# Substitutions at a nanobody interface with a *Hydrocarboniphaga effusa* protein

The target was the peptidase S24/S26A/S26B/S26C domain-containing protein of *Hydrocarboniphaga effusa*.

Target sequence: MDDVGISAIDIDRQLVRFPSRTFVAQIEGESMIEAGLLDKDFVVAERESHCRHGDIVVALVDGSVTVKYLRDENGEVFLRPANKAHTDIRPKRELQILGLVVGSFRKMV

Starting nanobody, numbered sequentially rather than by an antibody scheme: DVQLVESGGGLVQPGGSLRLSCAASESLFSINVVAWYRQGPGEQRELVAVIASDGSTSYADSVKGRFTISRDNAKNMVYLLMSNLRPEDTAVYYCNRGNINPWGQGTQVTVSS

Predicted structure:
């Protein structure tokens, strides 16, 4: 028995369900730290129309791309950080969900 | 529970026009953004046009100058006026609050058939 058995794991098979509509984005900043997503982390996202309240999404909002919780409350759709020091983003001109975040990874070196 | 219902599609010749309607089940005053999307056979759904509560608009490059999105908050309606239609505009058209569930049934637009 290996003390620390390291098997080759194909990251594509673990994280990528739909290669043709999956993309990777890099986190900048601390707005999602309470969800375990740190600065410089990578998220794996799927381009799909099926995102719901409570999902973590990559979204275009008022000209900026961001990673946040999707909220749908009382007819209003907005984005919520996972960080109490940050405030909700309520779209004023545009909102488009670019992808559902299905996983993340972090480089240690 | 917000529902958006699409209507106004149909068969039209190239160069023709149609106006699509998107009826909201709740007041548009509480809905920040409404967008039109379209999906051709075997294709992914794509963004066509966006209108915000302040009336600002944006369009996909493929429809700029031909399509106009507008909203009538008093009637809880969003419209897509499509002019100079081309065969490649053939698709099911949907309105949505930003690519978010639930989606409506859509309305079929068919150009040149």
């Amino acid at each position: 028995m290996d003390d620390v058995g390291i098997s080759a794991i194909d990251i594509d098979r673990q994280l990528v369900r739909f290669p043709s509509r999956t993309f990777v984005a890099q986190i900048e900043g601390e707005s999602m730290i309470e969800a375990g997503l740190l600065d410089k982390d990578f998220v794996v996202a799927e381009r799909e129309s099926h995102c719901r309240h409570g999902d973590i999404v990559v979204a275009l909002v008022d000209g900026s791309v961001t990673v946040k919780y999707l909220r749908d409350e009382n007819g209003e759709v907005f984005l919520r950080p996972a960080n109490k020091a940050h405030t909700d983003i309520r779209p004023k001109r545009e909102l488009q969900i670019l992808g559902l975040v299905v996983g993340s990874f972090r480089k240690m070196v | 529970d917000v529902q958006l219902v699409e209507s106004g599609g149909g068969l039209v010749q190239p160069g023709g026009s149609l106006r699509l309607s998107c009826a909201a089940s709740e007041s548009l005053f509480s809905i920040n953004v409404v967008a039109w999307y379209r999906q051709g056979p075997g294709e992914q759904r794509e963004l066509v046009a966006v209108i915000a509560s302040d009336g600002s608009t944006s369009y996909a490059d493929s429809v700029k100058g031909r399509f106009t999105i507008s909203r009538d908050n008093a009637k809880n309606m969003v419209y897509l006026l499509m002019s100079n239609l081309r065969p490649e505009d053939t698709a099911v058209y949907y309105c949505n609050r930003g690519n978010i569930n639930p989606w409506g049934q859509g309305t079929q637009v068919t150009v040149s058939s």

All structures and binding outcomes described here were computational predictions, not measurements.

## The CDR3 and CDR1 loops

The first mutant changed binder Phe29 to Ser in CDR1 and Asn101 to Leu in CDR3. Neither original residue had assignable contacts, because the starting nanobody could not be placed reliably on the target. The predicted hold was neither tighter nor looser. Leu101 lay against target Ser49 and His50, whereas Ser29 found no consistent partner. The starting design remained the parent sequence, the best so far and the basis for the next mutant.

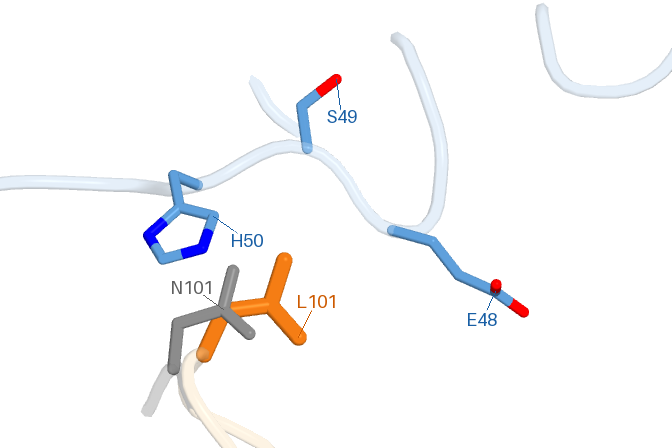
Asn101 to Leu near target Glu48, Ser49 and His50, with the old binder overlaid on the new pose (old side chain gray, new side chain orange, target residues blue). Dashes in these pictures mark polar contacts in a single prediction; some don't hold up in repeat predictions, and the text doesn't count them.

Binder Asn99 to Tyr altered another CDR3 residue whose contacts were undefined. The substitution was a predicted loss for binding. The mutant also lacked a dependable pose, so no structural explanation was available.

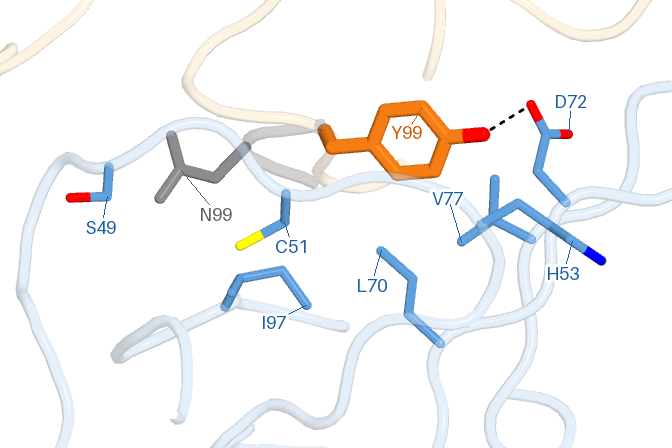
Asn99 to Tyr, with target residues including Leu70, Asp72, Val77 and Ile97.

In CDR1, binder Asn32, likewise without known partners, was changed to Arg. Predicted binding was improved. Arg32 formed a salt bridge with target Glu76 and rested against target Arg90 and Pro91. The charge pairing and packing probably outweighed repulsion between the two arginines. This mutant became the parent sequence.

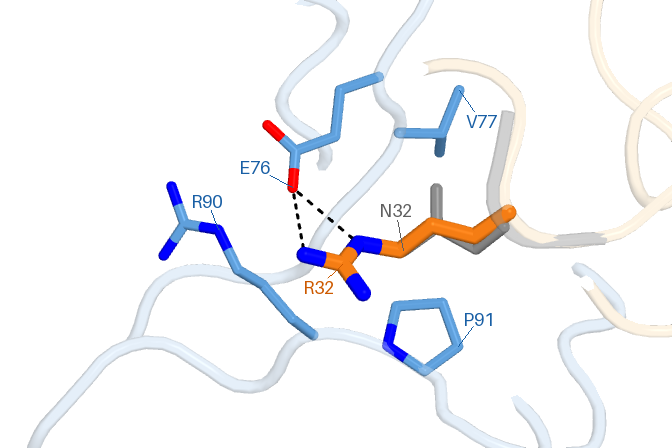
Asn32 to Arg, with target Glu76, Val77, Arg90 and Pro91.

## CDR3 and the target strands

Binder Arg97 to Leu replaced a CDR3 residue that formed a salt bridge with target Asp72, hydrogen-bonded to the backbone of target Gly75 and leaned on target Val77. The complex was predicted to form far less readily, and no reliable pose remained. Leucine could offer a nonpolar surface but neither polar interaction, which probably accounted for the loss.

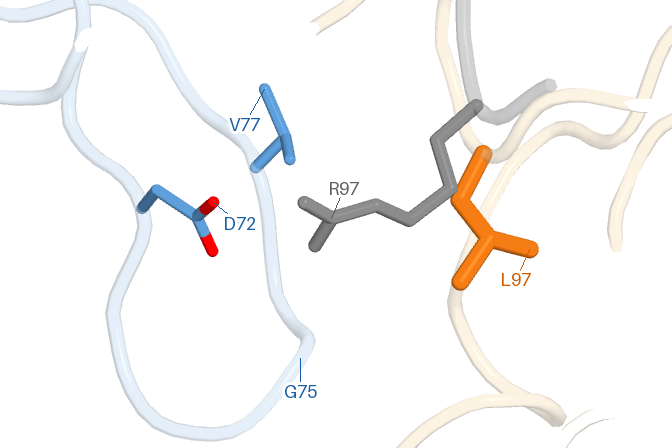
Arg97 to Leu, overlaid on the parent pose, with target Asp72, Gly75 and Val77.

Binder Asn99, now seen to hydrogen-bond to the backbone of target Ile97, was changed to Phe. The modelled hold was looser, and the binder's placement became uncertain. A phenyl ring presumably could not replace the amide as a partner for the target strand.

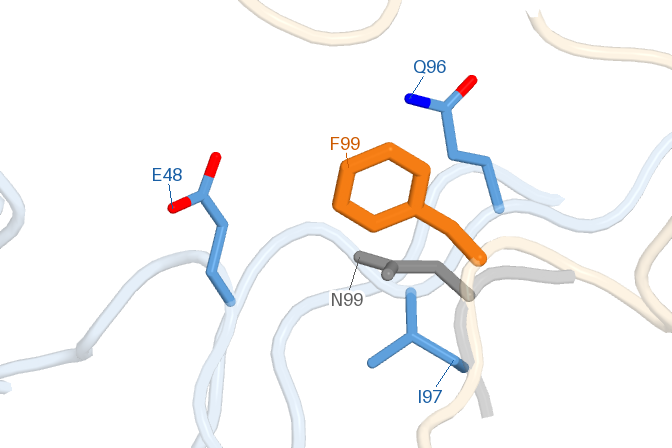
Asn99 to Phe, with target Glu48, Gln96 and Ile97.

Binder Asn99 to Ser put a small polar residue at the same contact with target Ile97. This was a large predicted loss for binding, with no trustworthy pose. Polarity alone appeared insufficient, perhaps because the shorter serine could not reach the target backbone.

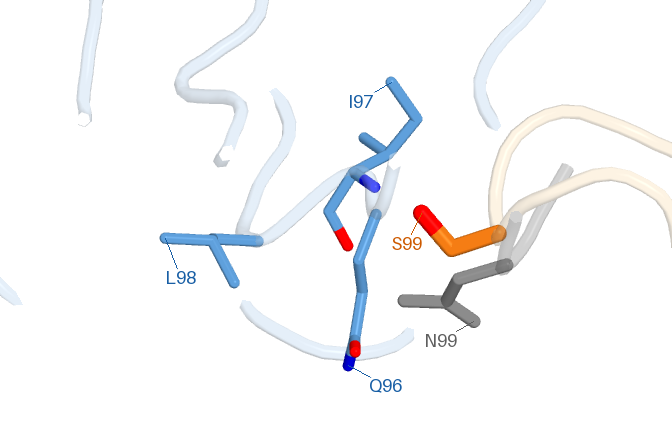
Asn99 to Ser, overlaid on the parent pose, with target Gln96, Ile97 and Leu98.

Binder Arg97 to Lys retained a positive charge at the position contacting target Asp72, Gly75 and Val77. Computed binding was severely impaired, and the mutant could not be positioned with confidence. Arginine's planar guanidinium can donate hydrogen bonds in several directions, and lysine's single amine probably could not engage the carboxylate and the backbone together.

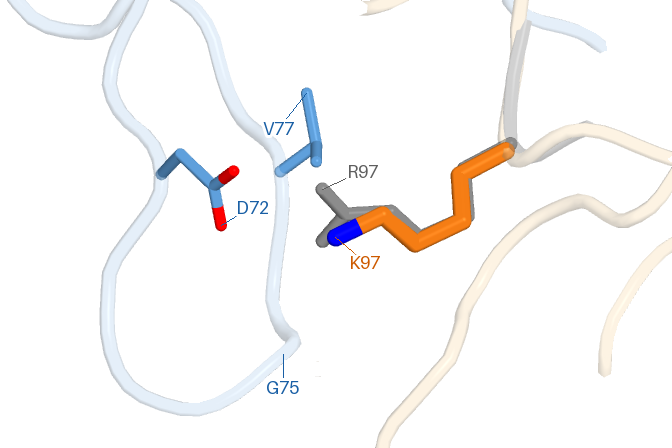
Arg97 to Lys, overlaid on the parent pose, with target Asp72, Gly75 and Val77.

## CDR2, CDR1 and the target loops

In CDR2, binder Ala52, which sat against target Arg93, was changed to Glu. The complex was expected to form far less readily, and no clear pose emerged. Although glutamate might have paired with the arginine, the space was possibly too confined for a larger, charged side chain.

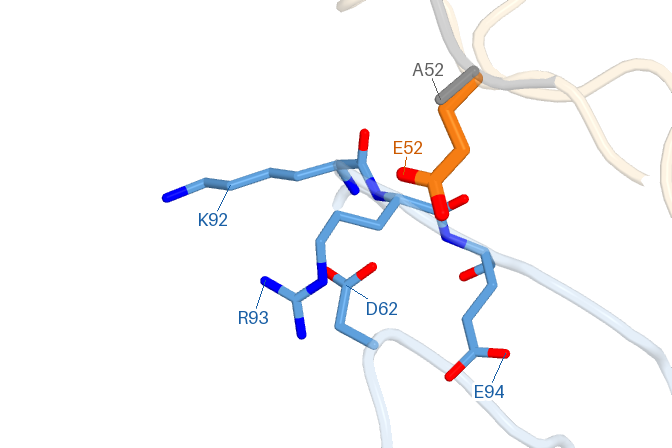
Ala52 to Glu, overlaid on the parent pose, with target Asp62, Lys92, Arg93 and Glu94.

Binder Ile31 to Gly and Val50 to Ala shortened residues that only grazed target Gly75 and Arg93, respectively. The predicted hold was much looser, with no dependable placement. Such light contacts did not explain the loss. Either side chain may have supported the binder's own loops, but their effects were not separated.

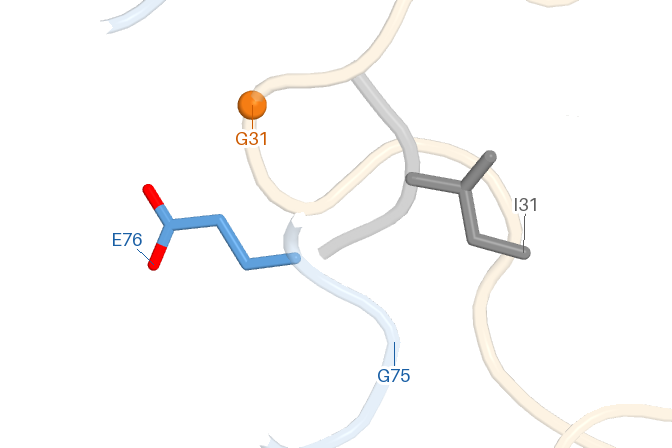
Ile31 to Gly, overlaid on the parent pose, with target Gly75 and Glu76.

Binder Ser30 to Phe was combined with Gly98 to Ser in CDR3. Ser30 had brushed target Asn74, Gly75 and Glu76, while Gly98 shared a backbone-to-backbone hydrogen bond with target Ile97. The pair was a large computed loss for binding and left the pose unresolved. A side chain at position 98 may have disturbed the backbone pairing, although the bulky Phe30 could also have been responsible.

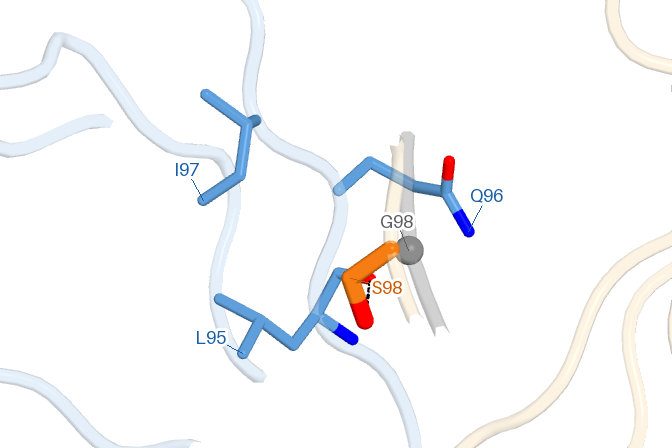
Gly98 to Ser, with target Leu95, Gln96 and Ile97.

The next mutant joined binder Phe29 to Ser with Arg32 to Asn. Phe29 had no persistent target contact, whereas Arg32 engaged target Glu76, Arg90 and Pro91. Predicted binding was impaired, and the pose became unreliable. Removal of the salt bridge was the likely cause, since Arg32 alone had already outperformed Asn32.

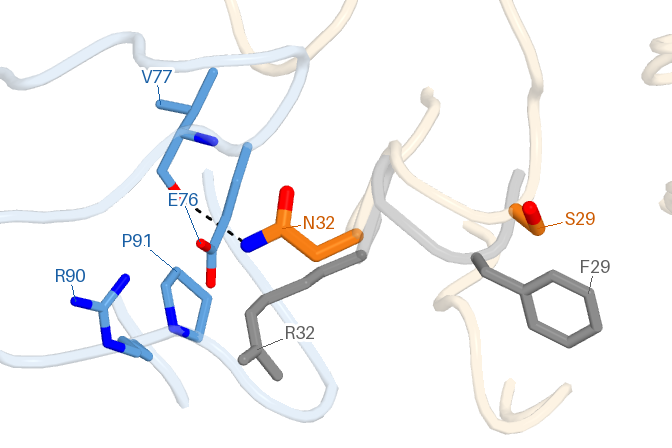
Arg32 to Asn and Phe29 to Ser, with target Glu76, Val77, Arg90 and Pro91.

Binder Ser30, at the edge of target Asn74, Gly75 and Glu76, was then changed to Arg. The complex was predicted to form more readily. Arg30 lay along target Asn74 and hydrogen-bonded to its backbone, suggesting that the longer side chain reached a loop that serine had scarcely engaged. Arg30 joined Arg32 in the parent sequence.

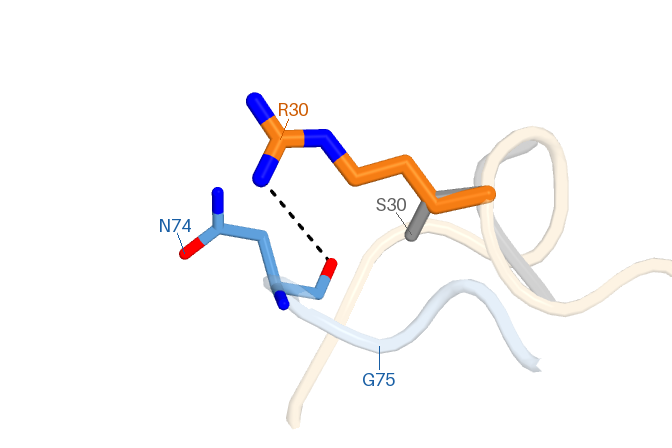
Ser30 to Arg, with target Asn74 and Gly75.

## Around target Asp72, His50 and Ile97

Binder Arg97 to Asn placed a short, neutral amide at the contact with target Asp72, Gly75 and Val77. The computed hold was far looser, and no credible pose was found. Asparagine lacked the charge for the salt bridge and probably the reach for the other contacts.

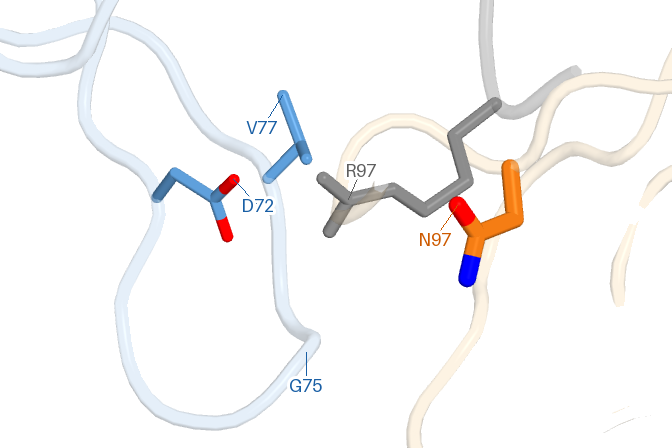
Arg97 to Asn, overlaid on the parent pose, with target Asp72, Gly75 and Val77.

Binder Asn101 to Trp replaced a residue that touched target His50 and hydrogen-bonded both to it and to the backbone of target Cys51. The substitution was a predicted gain for binding. Trp101 kept both interactions with His50, paired its backbone with that of Cys51 and added packing against target Arg52. The indole probably helped by combining a broad surface with a hydrogen-bond donor, which the earlier leucine had not offered. Trp101 was carried forward.

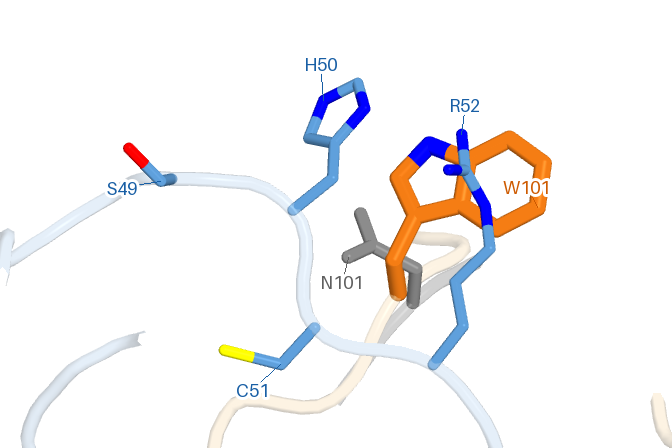
Asn101 to Trp, with target Ser49, His50, Cys51 and Arg52.

Binder Asn99 to Phe recurred in this new parent sequence, where Asn99 touched target Ile97 and bonded to its backbone. Modelled binding was impaired. Phe99 lay against target Glu48 instead, while binder Ile100 lost contact with target Leu70 and binder Trp101 lost its backbone bond to target Cys51. The ring apparently both removed a hydrogen bond and unsettled its CDR3 neighbours.

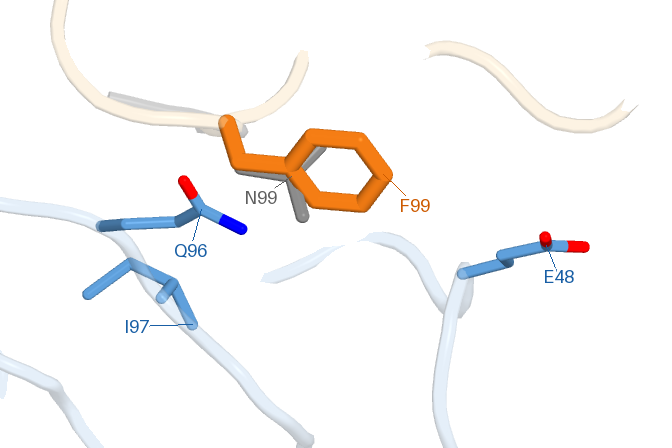
Asn99 to Phe, with target Glu48, Gln96 and Ile97.

Binder Arg30, which in the current parent simply rested on target Asn74, was changed to Asn. The complex was expected to form about as readily. Asn30 hydrogen-bonded to the backbone of target Asn74, and binder Val33 gained contact with target Leu95. A positive charge therefore seemed dispensable at position 30, although the parent sequence kept Arg30.

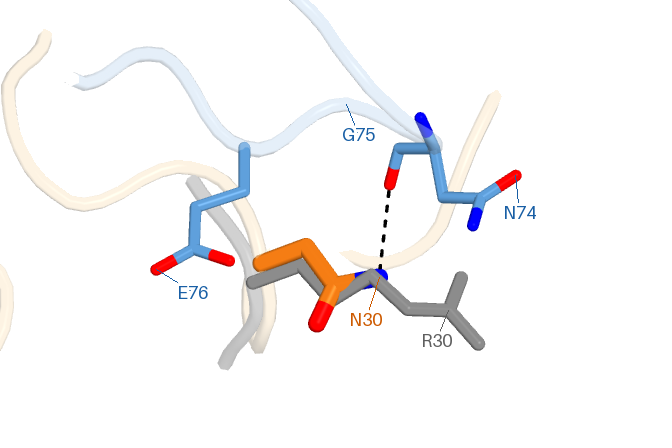
Arg30 to Asn, with target Asn74, Gly75 and Glu76.

Binder Arg97 to Gln introduced a longer amide opposite target Asp72, Gly75 and Val77. The predicted hold was much looser. Gln97 only skimmed target Gly75, Val77 and Leu95, making neither the salt bridge nor the hydrogen bond. Binder Val33, Asn99 and Ile100 also lost packing against target Pro91, Ile97 and Leu70, respectively, suggesting that Arg97 helped seat the wider interface.

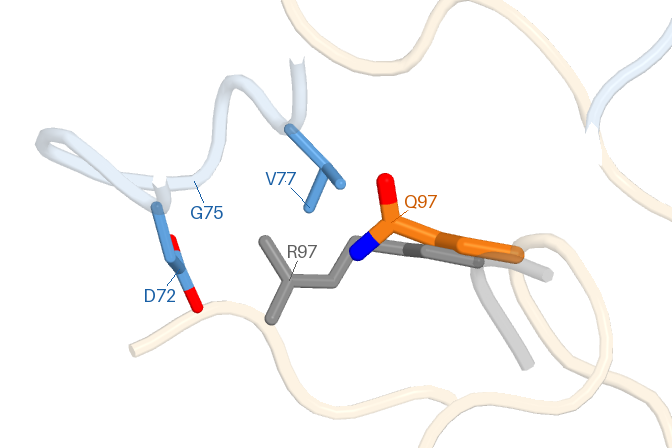
Arg97 to Gln, with target Asp72, Gly75 and Val77.

## Nonpolar contacts near target Pro91 and Val77

Binder Val33 to Ile in CDR1 was paired with Asp54 to Gln in CDR2. Val33 had rested on target Pro91 and Glu94, and Asp54 had marginal contact with target Lys92 and Arg93. Together the substitutions were a predicted gain for binding. Ile33 kept valine's partners and added target Arg93 and Leu95, while Gln54 made no lasting contact. Elsewhere, binder Asn99 and Ile100 lost packing against target Ile97 and Leu70, respectively, and binder Trp101 lost its backbone bond to target Cys51. Fuller packing by isoleucine may have compensated, but neither substitution was tested alone. Both entered the parent sequence.

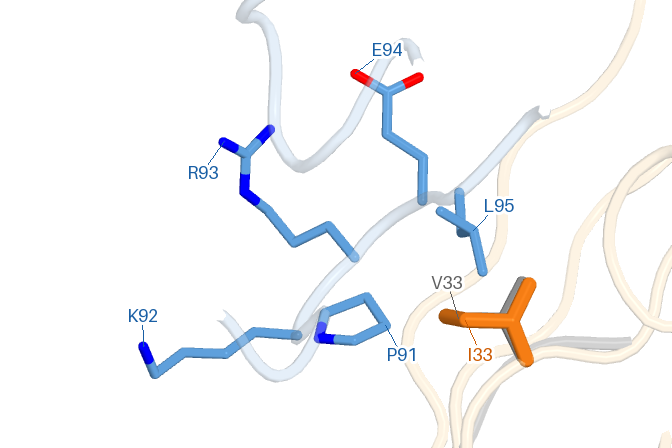
Val33 to Ile, with target Pro91, Lys92, Arg93, Glu94 and Leu95.

Binder Ile100, nestled against target Val77 and Ile97, was changed to Trp. Computed binding was severely impaired, and the binder had no well-defined placement. The indole was probably too large for a nonpolar site that accommodated isoleucine.

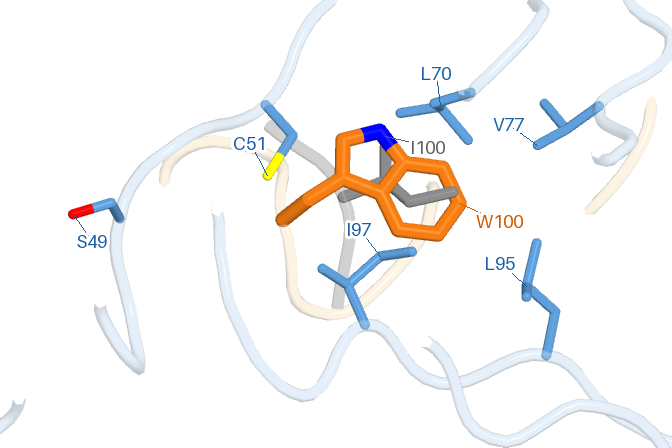
Ile100 to Trp, with target residues including Leu70, Val77, Leu95 and Ile97.

## The interface as a whole

The best design carried Ser30 to Arg, Asn32 to Arg, Val33 to Ile, Asp54 to Gln and Asn101 to Trp. It was predicted to bind far better than the starting nanobody, and its interface was modelled with confidence.

Final sequence: DVQLVESGGGLVQPGGSLRLSCAASESLFRIRIVAWYRQGPGEQRELVAVIASQGSTSYADSVKGRFTISRDNAKNMVYLLMSNLRPEDTAVYYCNRGNIWPWGQGTQVTVSS

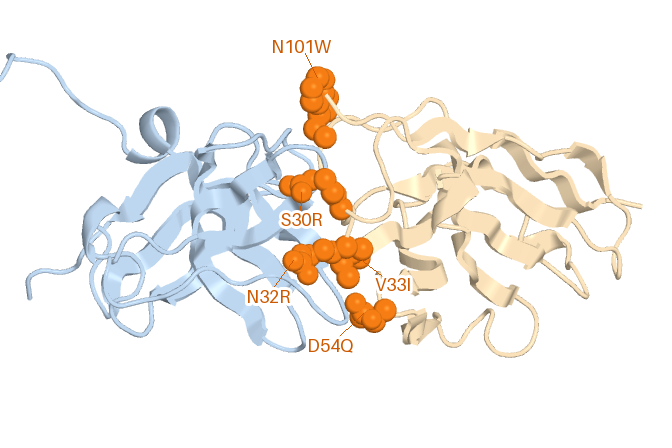
The final complex, with the target in pale blue, the binder in pale orange and side chains that differ from the start as orange spheres.

In the binder's CDR3, the predictions most clearly favored arginine at position 97, bridging target Asp72 and the Gly75 backbone. They also favored Gly98 and Asn99 for hydrogen bonds to the backbone of target Ile97, a medium-sized aliphatic residue at 100 against target Val77 and Ile97, and tryptophan at 101 against target His50.

In CDR1, they favored a polar side chain at 30 able to reach target Asn74. Arg and Asn served comparably, although Arg30 in the final model also bonded to the backbone of target Glu73 and formed a salt bridge with target Glu76. That glutamate was also the partner of the favored Arg32, while Ile33, introduced alongside Gln54, covered target Pro91 and Arg93 to Leu95.

The predictions argued against replacing binder Arg97, even with lysine, and against aromatic residues or serine at 99, tryptophan at 100 and glutamate in place of the small Ala52. Shortening Ile31 and Val50 together, or combining Phe30 with Ser98, was likewise disfavored. Overall, they favored keeping binder residues 97 to 100 intact and adding charge pairing, hydrogen bonds and packing on either side of that core.